Scientist: A leucine near the end of a helix marks this site on the target, an acetyltransferase from Alphaproteobacteria.

The target sequence is: MLRITEPTTPDQVEAVRRLCWDYRDFLLTLDAHSQKIVRTFYPHEKYARMLSSIETEHSPPNGGMRLAVKDDQPVGCGMFHTIAPRVAEIKRVFVADSVRGAGVGFAIMQSLIEQCRERGFDYIRMDTGKPMQTAARLYLSMGFSLRDAYSEIPEIARGHLLFFEMDLRANNSA

The starting minibinder, our first baseline, is: MIRNKEEREFIRLVLKFLIKKGDYSNEELVEKAIDFLILDNYDNKKEGESIEEFRKRLGFDGYKEDIREIIKELKK

The two are predicted to dock like this:
Amino acid sequence: MLRITEPTTPDQVEAVRRLCWDYRDFLLTLDAHSQKIVRTFYPHEKYARMLSSIETEHSPPNGGMRLAVKDDQPVGCGMFHTIAPRVAEIKRVFVADSVRGAGVGFAIMQSLIEQCRERGFDYIRMDTGKPMQTAARLYLSMGFSLRDAYSEIPEIARGHLLFFEMDLRANNSA
Amino acid sequence: MIRNKEEREFIRLVLKFLIKKGDYSNEELVEKAIDFLILDNYDNKKEGESIEEFRKRLGFDGYKEDIREIIKELKK
Repeated sequence: MLRITEPTTPDQVEAVRRLCWDYRDFLLTLDAHSQKIVRTFYPHEKYARMLSSIETEHSPPNGGMRLAVKDDQPVGCGMFHTIAPRVAEIKRVFVADSVRGAGVGFAIMQSLIEQCRERGFDYIRMDTGKPMQTAARLYLSMGFSLRDAYSEIPEIARGHLLFFEMDLRANNSA
Repeated sequence: MIRNKEEREFIRLVLKFLIKKGDYSNEELVEKAIDFLILDNYDNKKEGESIEEFRKRLGFDGYKEDIREIIKELKK
């Protein structure tokens, strides 16, 4: 049984942190360029510091987190925060290999999009690495569109990031 | 216009999926199909090139009428 829930207990937030580490580890299994980007911008110590206060930016009213639990096991996460008035950014959407292809990523994304809509955002933005083609196709199918970068791209990442936007004012979530 | 059989079949499969999955207008389907083409060809995108410049260079805006025809065929 799959449930998408808000992590509210210390154990649930720690599960999100562990899944974020699994996400970083997964990115390090991708091409050499992705690995270089991860090591440059999220070396272990810096990533640990960010995760230690992850709920600071990802709590109501300006953010949120989602934890996917299947058969009482944490299997995925995702989060959002505010990056400009009425503009949210979804980050760190990850699904464990054990449940890949079971619709968990869609369920997490749907819950995050619904939260952003309920909170009154006009736009959702996100980025992902070019090798994440399955995720990118999912986002397009859910109402996101490809767009140019909405943030400054470090030289090392030029040409290797995909940027997405969903206009919540124009779209009805399916 | 769509340049080859492989691109046409790719677009057709994407459109079949999108029509089944969502409540998209025909013009939304056209733009979604082009976004999938951009994604499928992203390795060809140049550093510093905008999405709009890329669409133009690969001629994807010229595919729109063909895409509309495929949408008509699929919705019959």

Colleague: That leucine is the target's L140. Nothing here is measured in a lab: the structures are computed, and so is every outcome.

Scientist: What happens with L18M in the binder's first helix, plus I38R and L39I in its second?

Colleague: It is a large predicted loss, with no reliable placement on the target. In the baseline, L18 grazes target S141, I38 rests on target L146, and L39 nestles among target Q133, A136, R137, L140 and L162. A charge or a differently branched side chain may suit this largely greasy patch poorly, but the edits can't be separated.

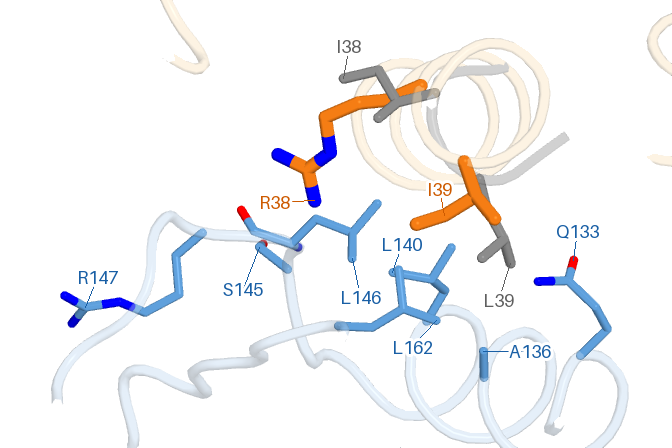
L39I and I38R overlaid on the baseline near target L140 and L146, with old side chains gray, new ones orange and target residues blue. In every panel, a dashed line is a polar contact in that particular model; the description keeps to bonds found in a majority of the models.

Scientist: And L18Y with I51L, in the third helix?

Colleague: That comes out behind in the prediction. Y18 hydrogen-bonds to the target backbone at L140 and S141. L51 keeps isoleucine's hold on target R147 and D148 and adds L146. Binder F36 loses touch with target R137, but the contacts don't clearly explain the loss.

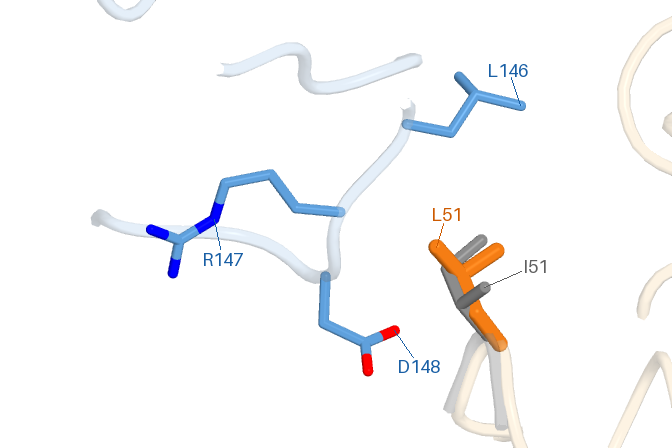
I51L beside target L146, R147 and D148.

Scientist: How about F36L and L39N, both on the second helix?

Colleague: The mutant falls far behind in the prediction, and its position becomes uncertain. F36 and L39 both cover target L140 and R137 in the baseline. Shrinking one and making the other polar probably weakens that hydrophobic cover.

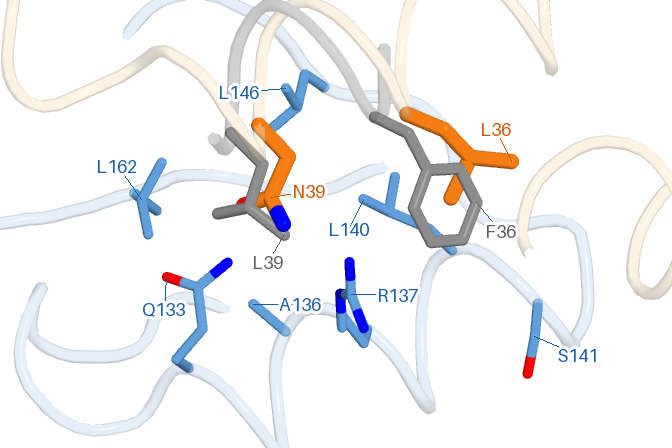
L39N and F36L around target R137 and L140.

Scientist: What about the loop edits E47L and E49R?

Colleague: They give a predicted loss. E47 lies against target R158, whereas L47 only brushes target K130. E49 skims target D148, and R49 finds no lasting partner. Binder D43 also loses its salt bridge to target K130. Removing acids near these basic residues may cost more than new contacts with target L146 repay.

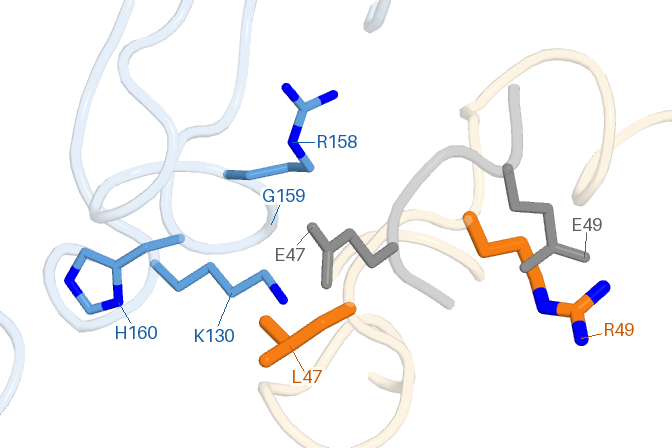
E47L and E49R near target K130 and R158.

Scientist: Suppose the charges stay, with K32R and E47D?

Colleague: The prediction is about level, so the baseline stands. R32, on the second helix, keeps lysine's hydrogen bond to the backbone of target F144 and adds one to G143. The shorter D47 only just reaches target R158 and G159.

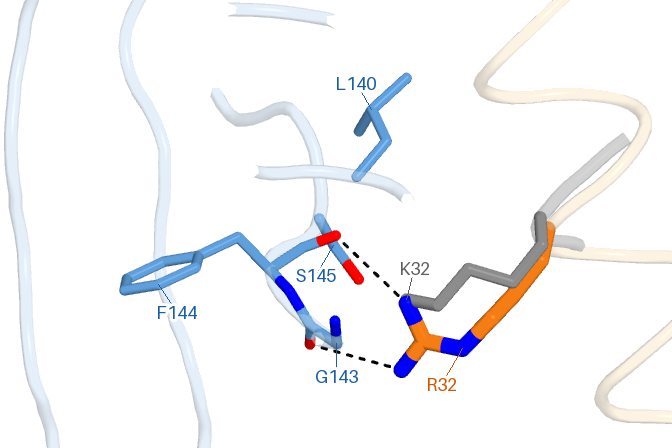
K32R beside target G143 and F144.

Scientist: What do D43S and I51N do?

Colleague: They bring a large predicted loss and no dependable binding arrangement. Serine can't form D43's salt bridge with target K130. Asparagine could keep I51's backbone hydrogen bond to target D148, but lacks its hydrophobic surface for lying along R147. Either edit could be responsible.

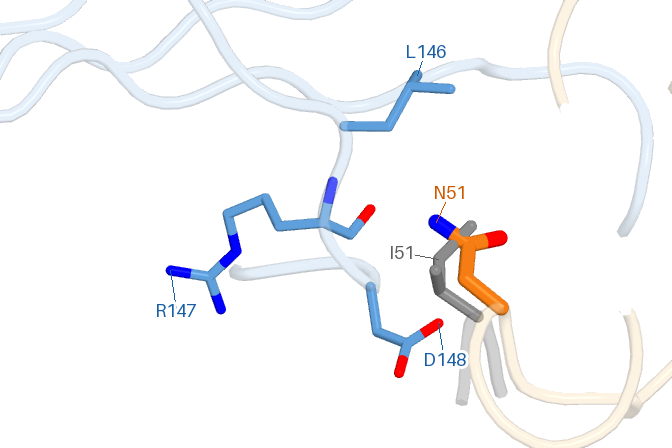
I51N near target L146, R147 and D148.

Scientist: And K32Y with F36D?

Colleague: Far behind in the prediction, without a settled position. Tyrosine puts a bulky ring where lysine meets the backbone around target G143. Aspartate replaces F36's ring with a small charged group, presumably a poor neighbour for target L140.

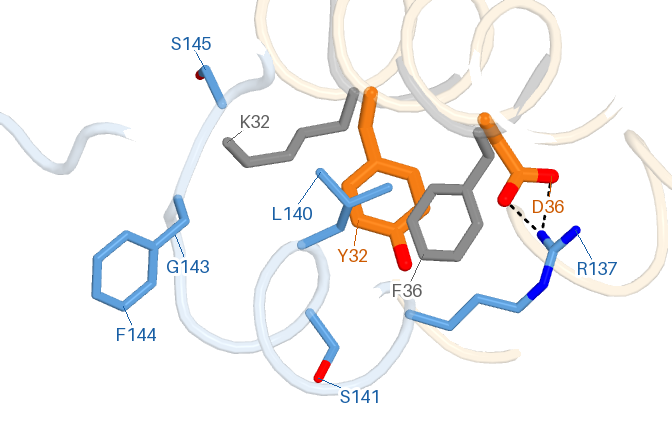
K32Y and F36D near target R137, L140 and G143.

Scientist: How does F36E fare alongside E47K?

Colleague: The predicted loss is large, and the complex is poorly defined. Glutamate removes the ring from target L140, while K47 could be repelled by target R158, which E47 touches in the baseline.

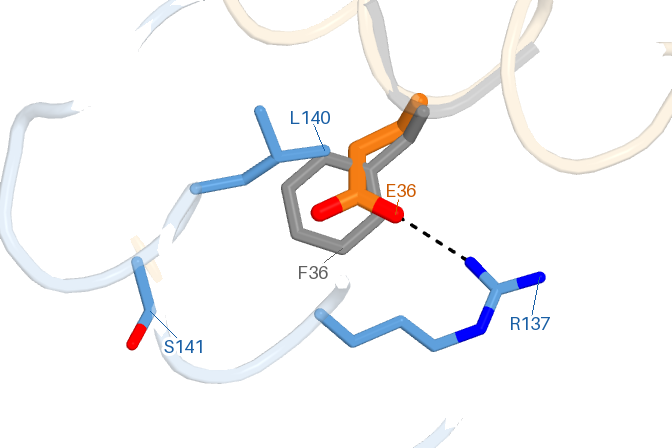
F36E near target R137, L140 and S141.

Scientist: What about K21E, on the first helix, with D43P?

Colleague: This mutant comes out far behind in the prediction, with no trustworthy placement. K21E reverses a charge resting on target S141. Proline gives up the salt bridge to target K130 and may distort the second helix.

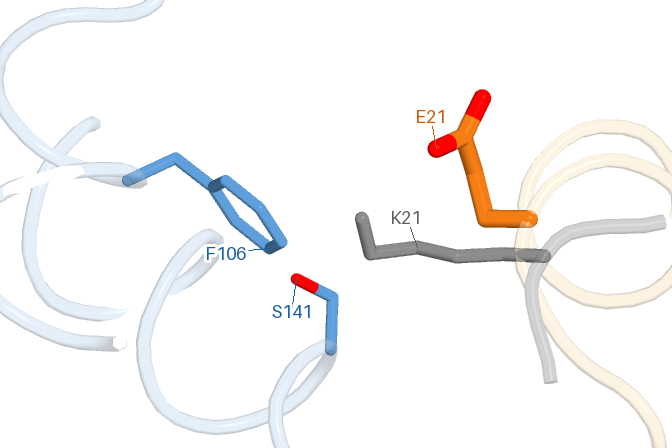
K21E near target F106 and S141.

Scientist: And L18V with Y42I, on the second helix?

Colleague: That is a predicted gain, and it becomes the baseline. V18 makes no steady contact. I42 still sits against target K130 and L162, without tyrosine's hydrogen bond to the L161 backbone. Binder Y24 and K32 gain hydrogen bonds to the target backbone at G143 and L140, respectively, while D43's salt bridge disappears. Perhaps the smaller side chains let the binder settle differently.

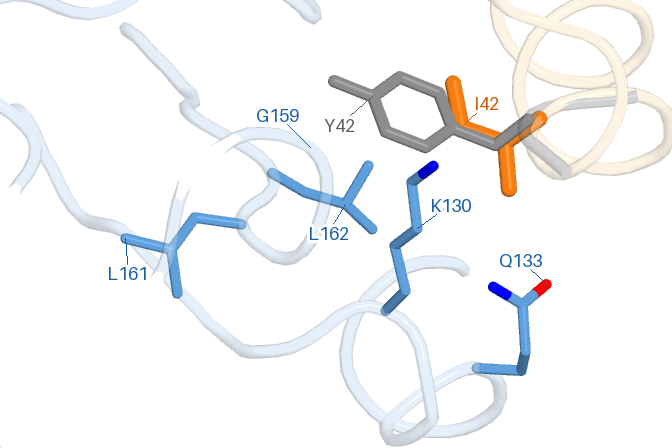
Y42I beside target K130, L161 and L162.

Scientist: From there, what do D35E, L39P and I51V do?

Colleague: They cause a large predicted loss, leaving the binder's position unresolved. D35, on the second helix, hydrogen-bonds to the backbone of target L146, and glutamate changes its reach. Valine trims I51's surface against target R147. Proline is my main suspect, since it could bend the helix where L39 meets target L140.

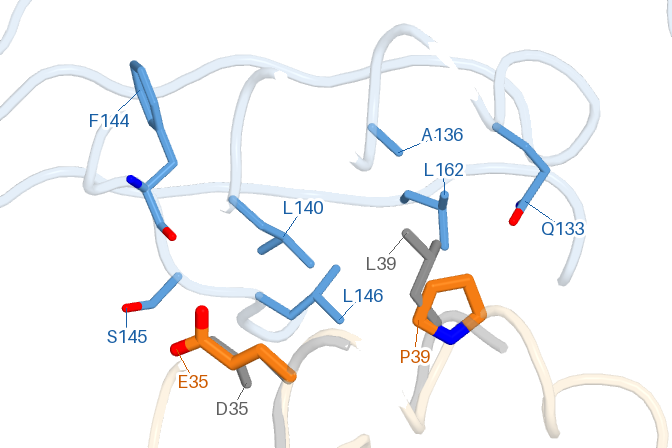
L39P and D35E overlaid on the baseline near target L140 and L146.

Scientist: How about K32Q and D35Q?

Colleague: The pair comes out far ahead in the prediction and is carried forward. Q32 hydrogen-bonds to the target backbone at L140 and S141, where lysine reaches L140 and F144. Q35 keeps aspartate's contacts with target L140 and L146 and adds S145. Binder V18 and F36 now touch target S141, and binder K21 reaches F106. Neutral amides can both donate and accept hydrogen bonds, which plausibly suits this exposed backbone, though neither edit is tested alone.

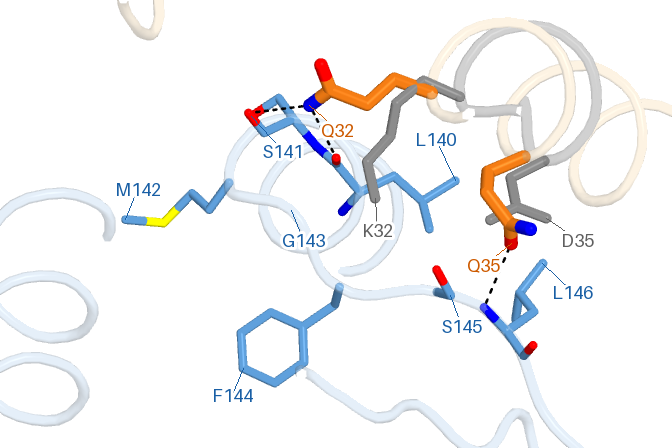
K32Q and D35Q along target L140 through L146.

Scientist: What happens with K21W, F36Q and E49K?

Colleague: There is a large predicted loss, and no convincing arrangement emerges. Tryptophan may crowd target F106 and S141, glutamine takes the aromatic ring away from target R137, L140 and S141, and K49 flips a charge at the fringe. The blame can't be divided.

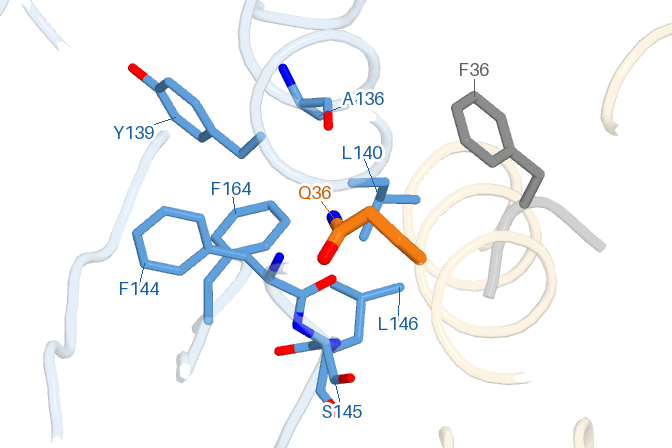
F36Q overlaid on the baseline near target L140 and F144.

Scientist: And F17L and K21N in the first helix, with Y24F in the following loop?

Colleague: They come out ahead in the prediction, giving a new baseline. L17 still touches target S141. N21 keeps lysine's contacts with target F106 and S141 and adds a hydrogen bond to the serine. F24 lacks tyrosine's hydrogen bond to the S141 backbone and instead lies on target M142 and G143. Binder Q32 also shifts its S141 bond to target F144. The serine may favor a short polar partner, but the credit is shared.

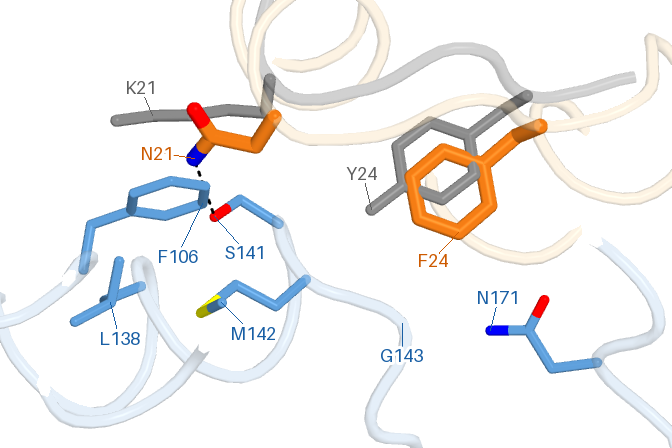
Y24F and K21N near target F106, S141, M142 and G143.

Scientist: What about L17F with F36E?

Colleague: It comes out far behind in the prediction. F17 touches target S141 as leucine does. E36 forms a salt bridge with target R137 and still touches L140, but no longer S141, and binder N21 loses its hydrogen bond. Since earlier baselines tolerate F17, I suspect the salt bridge can't replace the ring at 36.

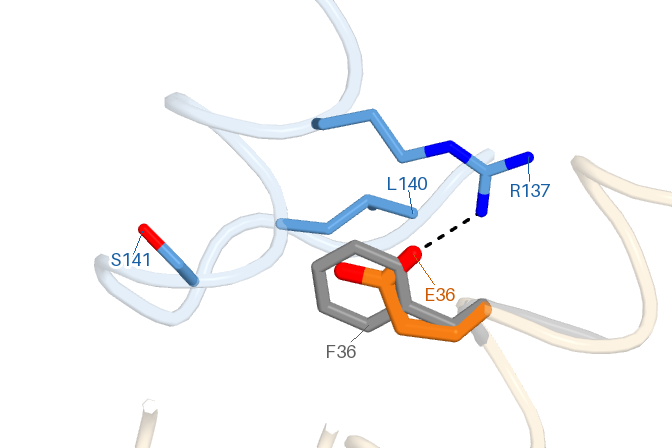
F36E beside target R137, L140 and S141.

Scientist: Which design is best overall?

Colleague: The one carrying F17L, L18V, K21N, Y24F, K32Q, D35Q and Y42I. It is far ahead of the start in the prediction, with a confidently modelled interface.

Its sequence is: MIRNKEEREFIRLVLKLVIKNGDFSNEELVEQAIQFLILDNIDNKKEGESIEEFRKRLGFDGYKEDIREIIKELKK

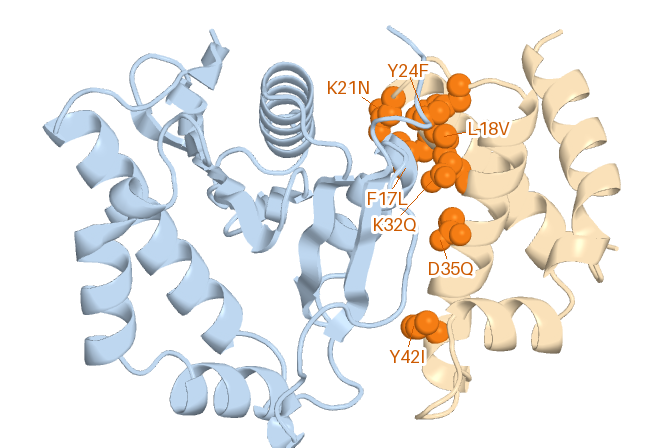
The final complex, with the target pale blue, the binder pale orange and side chains that differ from the start as orange spheres.

Scientist: So what does this target want from a binder?

Colleague: The predictions favor a hydrophobic centre, with binder F36 and L39 over target R137 and L140, flanked by I38 and I51 on target L146 and I42 on target L162. They favor glutamines at binder positions 32 and 35 for the target backbone between L140 and L146. Around target S141 and M142, they favor the combination of binder L17, N21 and F24, and near target R158 an acid at 47.

They disfavor proline in the second helix, and every mutant replacing F36 or L39 fares much worse, though always with other edits present. An added hydrogen bond or salt bridge is no guarantee of a predicted gain.